The surface this nanobody covers on a bacterial abasic site processing protein is formed by strands, neighbouring loops, short helical stretches and a segment near the C terminus.

Target sequence: MCGRYSFAPDLKIVNEHYDISVNDDDLTPNYNCAPSQLLPVITNDKSISFNFFRWGLIPFWAKDISIGNKLINARSETILEKPSFRNAFRQRRCLVPADAFYEWKQEVKEKIPYRIFLKNQNIFSMAGIWEKCKLPNGETIFSFAIITTQPNTLMTKIHNRMPVILDKKGEDLWINNTDEKELTNLLKPFPAEQMTAYRISNLVNSPRNNSPKIIEPIADNSLFN

Starting nanobody: QVQLQESGGGLVQAGGSLRLSCAASGRTSDIILMAWFRQTPGKEREFVAAIEWNRGRTLYADSVKGRLTISRGNAKNTVSLQMNVLKPDDTAVYYCAAGSGPHILGKPYWGQGTQVTVSS

Structure prediction before any mutation:
Amino acid sequence: MCGRYSFAPDLKIVNEHYDISVNDDDLTPNYNCAPSQLLPVITNDKSISFNFFRWGLIPFWAKDISIGNKLINARSETILEKPSFRNAFRQRRCLVPADAFYEWKQEVKEKIPYRIFLKNQNIFSMAGIWEKCKLPNGETIFSFAIITTQPNTLMTKIHNRMPVILDKKGEDLWINNTDEKELTNLLKPFPAEQMTAYRISNLVNSPRNNSPKIIEPIADNSLFN
Amino acid sequence: QVQLQESGGGLVQAGGSLRLSCAASGRTSDIILMAWFRQTPGKEREFVAAIEWNRGRTLYADSVKGRLTISRGNAKNTVSLQMNVLKPDDTAVYYCAAGSGPHILGKPYWGQGTQVTVSS
Repeated sequence: MCGRYSFAPDLKIVNEHYDISVNDDDLTPNYNCAPSQLLPVITNDKSISFNFFRWGLIPFWAKDISIGNKLINARSETILEKPSFRNAFRQRRCLVPADAFYEWKQEVKEKIPYRIFLKNQNIFSMAGIWEKCKLPNGETIFSFAIITTQPNTLMTKIHNRMPVILDKKGEDLWINNTDEKELTNLLKPFPAEQMTAYRISNLVNSPRNNSPKIIEPIADNSLFN
Repeated sequence: QVQLQESGGGLVQAGGSLRLSCAASGRTSDIILMAWFRQTPGKEREFVAAIEWNRGRTLYADSVKGRLTISRGNAKNTVSLQMNVLKPDDTAVYYCAAGSGPHILGKPYWGQGTQVTVSS
């Protein structure tokens, strides 16, 4: 399950990557993007701009927002079969910007967090889907889920799932293409040889922490040698 | 295997400067991250600074921010730690560390350490 990521880039890099103009007031560094937060996405309309949607997809038919806590990911293998996801896959896609994501490797006594990122690229897009829900009180909620797929050879060492990561061509196709087969073909693991990871501290475990200390590499707790 | 060799340590008075260097040799093509840690007797190693090898992002501990600067060295496969406005609290053994591709999920490679002593 992909449940945490970071988006704390240099704004010049963001503007260059997406060919947009964003100022400091529009994006705040977030080292610990977590479910239920309002996070920047780029939706599949003609306007290239950031929208801030709630992470945790709330289907249009939902009676309350709590279902969103269970719908933070959509599995690529079943996305067209699930009622909560299939229409969004076809009609409401988004890019989810990140500079890294986090996963915990289960060890005998503990879960060890790793920061996972692209070797030669400062930011990337995860494939997402979004939804608009009008609540009974008249309030409109916009929400998204991140699409997941089977792990590549790097990720098998850490976890049994990974987010769908798009290259630049894939970003364009995901937002602008309507061919279901071409869209489905994008939902594959990103090449492991272009990715890397290192261990970080448990500061990331609390979603309340939003600090550069989260991404500091740590020394092994054992004696050095 | 990656071997790391630190240099540049020594004795300096408070307010002074030192430049540490770390040279990596062996199977260096897969280095993804290099970092400096420091250790005083009776304490665990603490993070000082890091640089991401290809992306160039730098990170600093709060205690050294604005005084210490990590950068790629002039020589191939080296990093430097420029240390300015040194304080007695900076006295420690400074260790260079490297994470490389084959050992991404394993322990980092460590150098032998270099002593920095800041007199009051």

Numbering is sequential along each chain, with no antibody scheme applied. Every structure and binding effect here, however plausible, is computed rather than measured. Each design is built on and compared with the best so far, the incumbent.

What does R55G/I104G do? The binder's R55, in CDR2, hydrogen-bonds to the backbone of target D99 and lies against F117, K119 and Q121, near the like-charged R115. Its I104, in CDR3, touches target L154, T196 and A197. The design scores level with the start, which remains the incumbent. G55 only grazes target N122, and G104 skims T196 to Y198. Either the lost contacts matter little or the replacements offset each other.

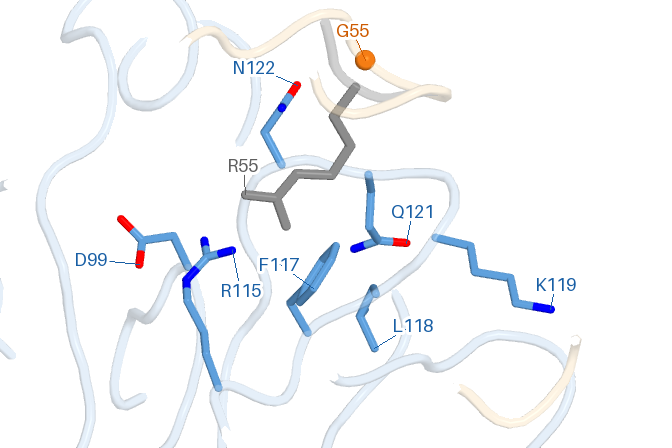
R55G beside target D99, R115, F117, K119 and Q121, with the old side chain gray, the new one orange and target residues blue. Each close-up shows one of several predicted models, with close polar atoms joined by dashes; the text follows the consensus of the predictions, so the two can differ.

How does R57E/L59Y fare? In CDR2, R57 forms a salt bridge with target D99 and a hydrogen bond to the A8 backbone, close to R115, while L59 rests on target I215 and E216. The design is predicted to bind far worse and cannot be placed reliably. Glutamate might repel D99, or tyrosine might crowd its site, but the effects cannot be separated.

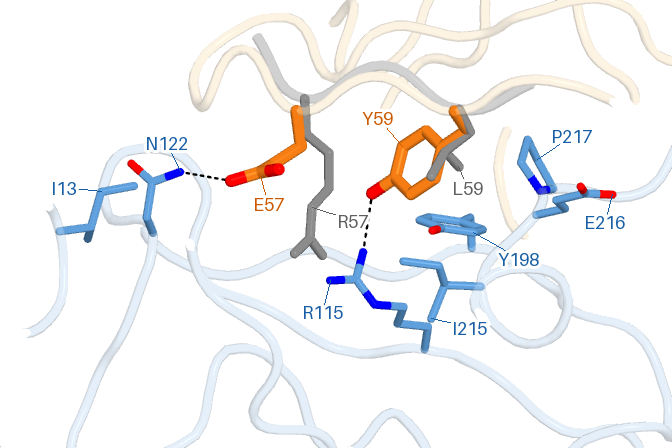
R57E/L59Y with target R115, N122, I215 and E216.

What comes of I32F/I104L? The binder's I32, in CDR1, touches target T196, as does I104, which also meets L154 and A197. This is expected to be a much weaker binder. No trustworthy model of the complex emerges, so crowding around T196 is only a guess.

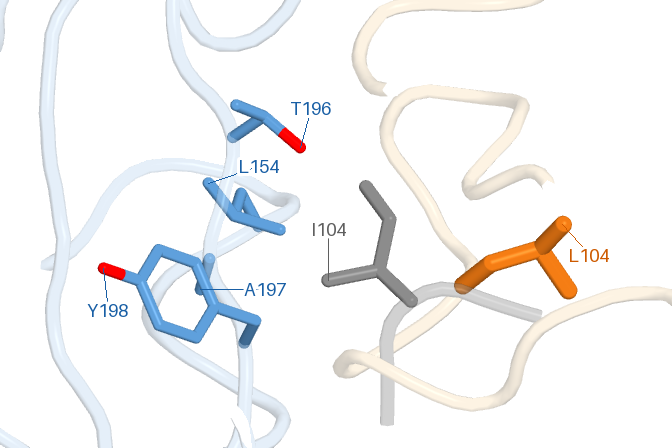
I104L with target L154, T196, A197 and Y198.

What about I104G alone, removing the side chain that meets target L154, T196 and A197? The design scores far above the start and becomes the incumbent. Glycine makes little contact itself, but the binder's H103 now reaches target L154 and A192 and forms a backbone hydrogen bond with A197. A salt bridge from binder D62 to target K213 is lost. Glycine probably lets CDR3 settle against the strand, and the result suggests that R55G cancelled this gain earlier.

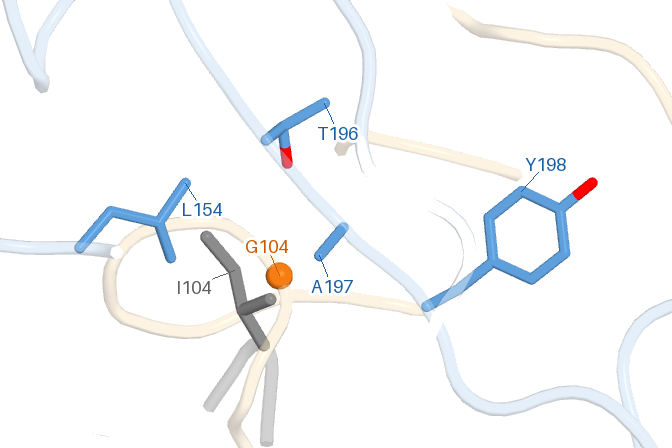
I104G with target L154, T196, A197 and Y198.

How does R57N/L105V compare? R57 sits by target D99 and R115, and L105, in CDR3, fills a patch made of target Y114, L154, K157 and I158. The design is predicted to bind more tightly, and both replacements carry forward. N57 hydrogen-bonds to target N122, while the shorter V105 keeps only Y114 and L154. Removing a positive charge near R115 may help, though the pair alone cannot show this.

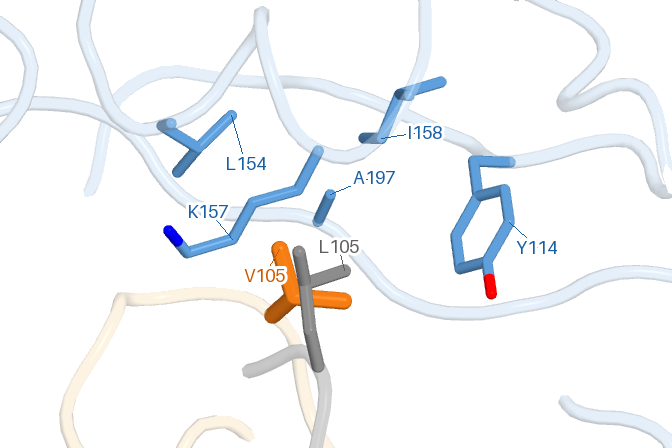
L105V with target Y114, L154, K157 and I158.

What happens with N57R, which replaces the asparagine bonded to target N122? The design is predicted to bind far more weakly than the incumbent. Arginine regains the D99 salt bridge and the A8 hydrogen bond, but again lies near target R115. Repulsion and bulk plausibly outweigh those bonds. This reversal points to asparagine, rather than valine, as the source of the previous gain.

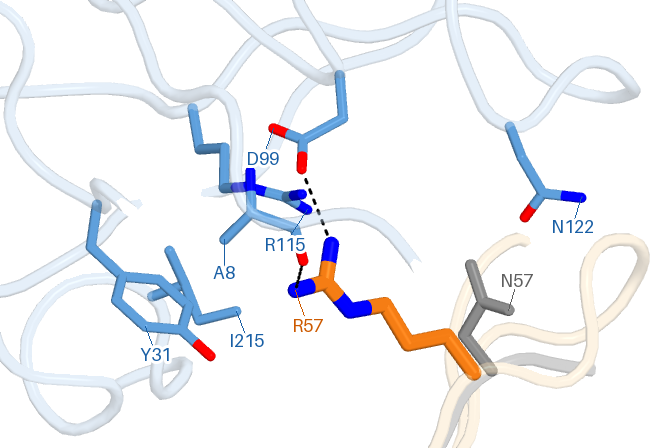
N57R with target A8, D99, R115 and N122.

What is the effect of E52S/G104A? E52, in CDR2, forms a salt bridge with target R115, and the backbone of G104 hydrogen-bonds to target T196 and A197. The design scores far below the incumbent, with no dependable binding geometry. Serine cannot supply the charge, and even a methyl group at 104 may disturb the close backbone fit. Either could be responsible.

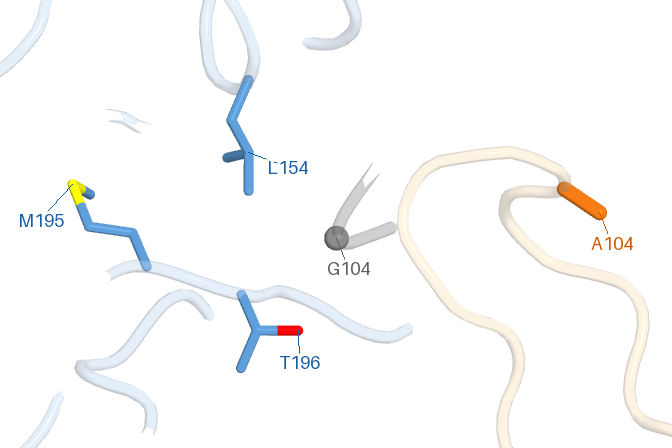
G104A, laid onto the earlier design's pose, with target L154, M195 and T196.

Where does G99Y/V105L lead? The binder's G99, in CDR3, has no consistent contact, and V105 touches target Y114 and L154. This is expected to be a stronger binder, and it becomes the incumbent. Y99 lies against target P217 and I218 and hydrogen-bonds to the I218 backbone, while L105 reaches Y114, K157 and I158. Both add nonpolar contact, a likely benefit that cannot be assigned to either alone.

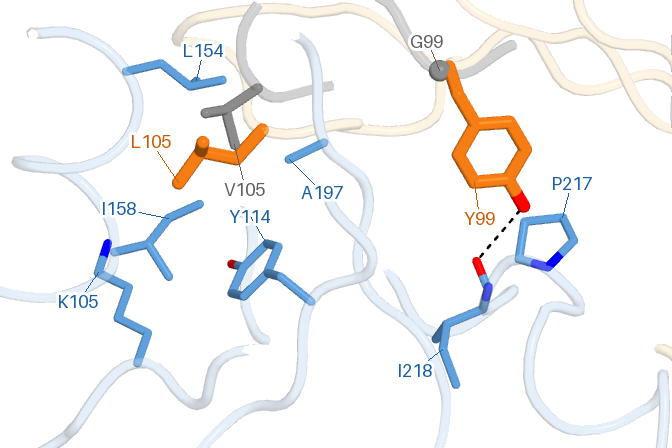
G99Y/V105L with target Y114, L154, I158, P217 and I218.

What does P108F do to a CDR3 proline that just brushes target I218? Predicted binding is about unchanged, and the incumbent stays. F108 meets target A219, and Y99 gains contacts with A197 and Y198, but binder I32 leaves Y198, and L33 and A50 leave P217. Contact appears to be redistributed with no net gain.

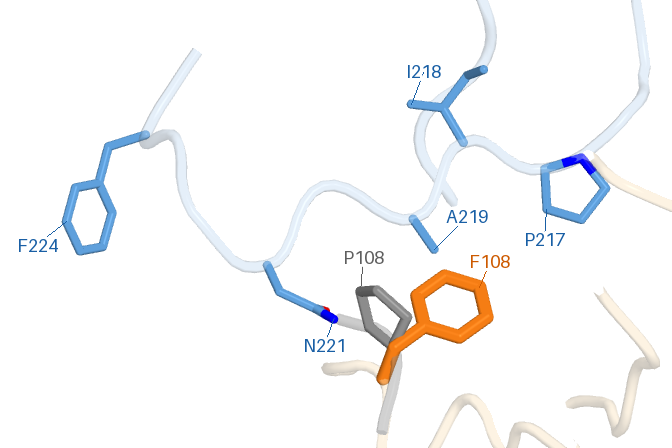
P108F with target P217, I218 and A219.

How does L33F fare, at a CDR1 position touching target Y198 and P217? It scores about the same as the incumbent and is not kept. Phenylalanine meets the same partners, while nearby contacts shift and the salt bridge from E52 to target R115 disappears. The site seems to accept either hydrophobic side chain.

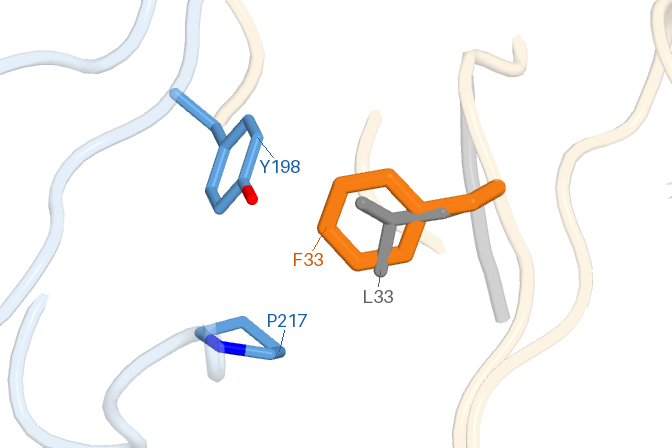
L33F with target Y198 and P217.

What follows from E52L/N57H, which replaces the CDR2 partners of target R115 and N122? The design is predicted to bind worse. L52 touches target F117, H57 finds no steady partner, and the binder's N54 loses its hydrogen bond to target N120. The new nonpolar contact probably fails to repay the lost polar ones.

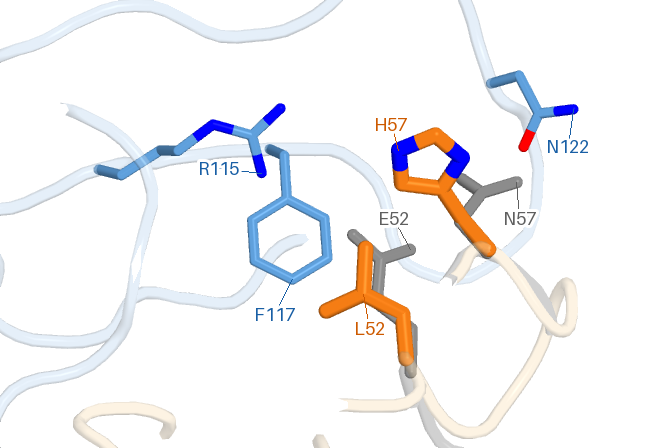
E52L/N57H with target R115, F117 and N122.

What about A50G/Y99A? A50, in CDR2, and Y99 both touch target P217, and Y99 also engages I218. This is expected to be a weaker binder. Neither smaller residue keeps a consistent contact, which suggests that covering this stretch of the target matters.

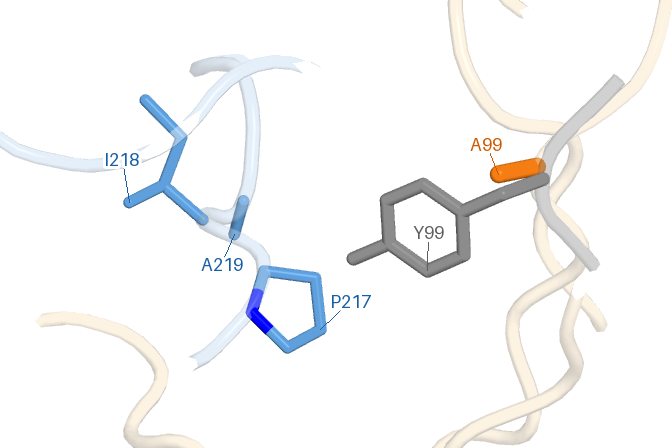
Y99A with target P217, I218 and A219.

How does R55G/N57R compare? R55 now lies along target F117 and K119 to N122, hydrogen-bonding to the L118 and Q121 backbones, and N57 bonds to N122. The design scores below the incumbent. G55 hardly reaches N122, while R57 pairs with target D99 and touches I215, again close to R115. Both replacements have looked costly before, though their shares here are unknown.

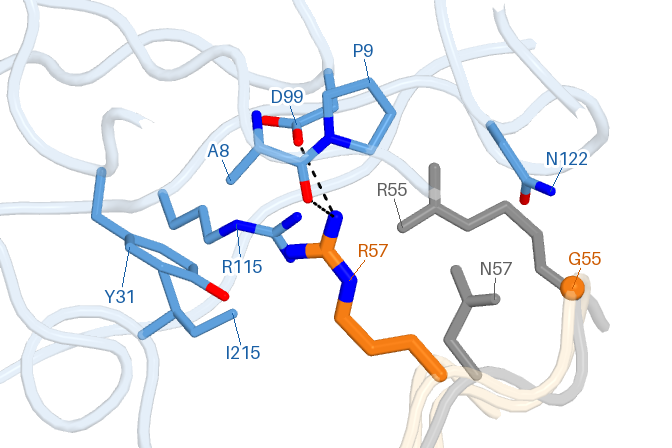
R55G/N57R with target D99, R115, N122 and I215.

What comes of A35V/G106L? A35, in CDR1, lightly touches target P217, and G106, in CDR3, shares a backbone hydrogen bond with target A197. The design is predicted to bind about as well, so the incumbent stands. V35 presses on P217, and L106 keeps the bond while adding contact with A197 and Y198. Binder I32 leaves T196 and Y198, and L33 leaves P217, perhaps offsetting those gains.

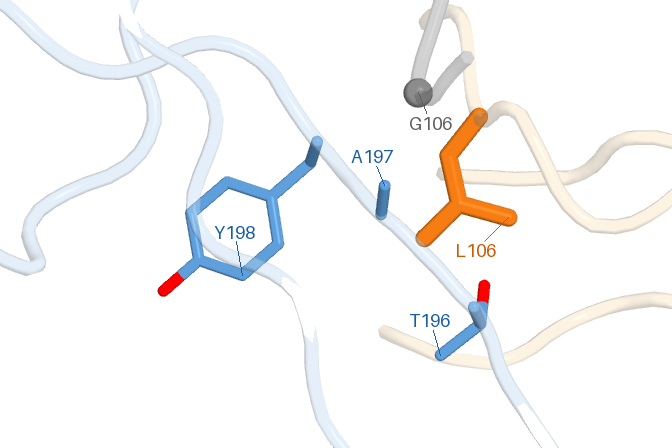
G106L with target T196, A197 and Y198.

What does L59D/Y99V do? L59 rests on target P212, I215 and E216, and Y99 on P217 and I218. The design is predicted to bind much more weakly, and its position on the target is uncertain. Aspartate would put a negative charge beside nonpolar residues and E216, while valine lacks tyrosine's reach and hydroxyl group. Both are plausible causes.

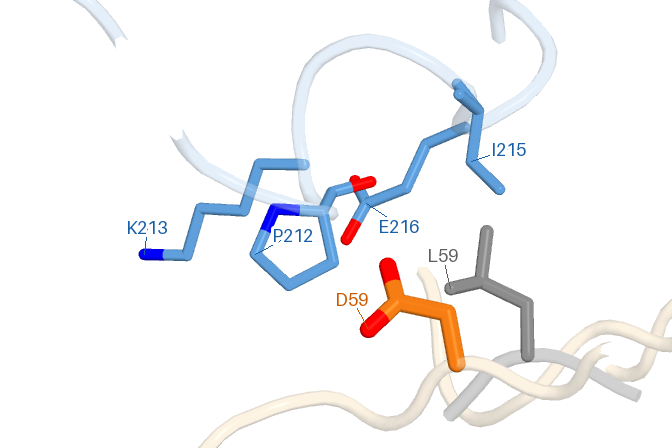
L59D with target P212, K213, I215 and E216.

The best design overall is the one reached with G99Y/V105L. It differs from the start by R57N/G99Y/I104G, has a confidently modelled interface and is expected to be a far stronger binder.

Its sequence: QVQLQESGGGLVQAGGSLRLSCAASGRTSDIILMAWFRQTPGKEREFVAAIEWNRGNTLYADSVKGRLTISRGNAKNTVSLQMNVLKPDDTAVYYCAAYSGPHGLGKPYWGQGTQVTVSS

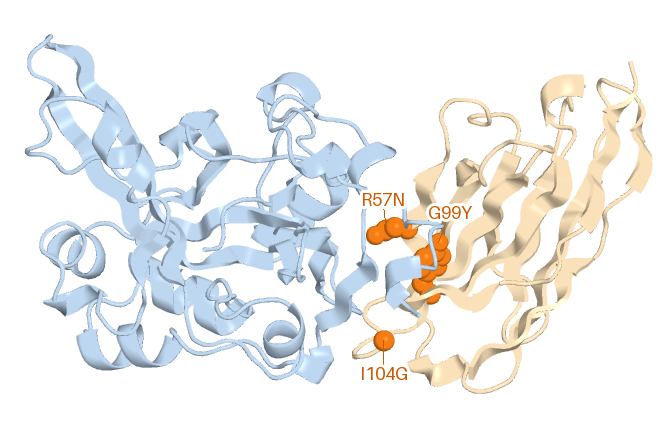
The final complex, with the target pale blue, the binder pale orange and side chains that differ from the start as orange spheres.

Against this target, the predictions most clearly favor glycine at binder position 104, beside the T196 to Y198 strand, and asparagine rather than arginine at 57, where it can bond to target N122. Evidence from paired replacements also supports tyrosine at 99 over target P217 and I218, leucine at 105 against Y114, K157 and I158, and leucine at 59 on I215 and E216. In CDR2, it supports keeping glutamate at 52 opposite target R115 and arginine at 55 along the K119 to N122 loop.

The predictions argue against a side chain at 104 and a positive charge at 57, and less certainly against aspartate or tyrosine at 59 or stripping the cover from target P217. Extra hydrophobic bulk at 33, at 108, or at 35 and 106 together is tolerated but brings no predicted gain.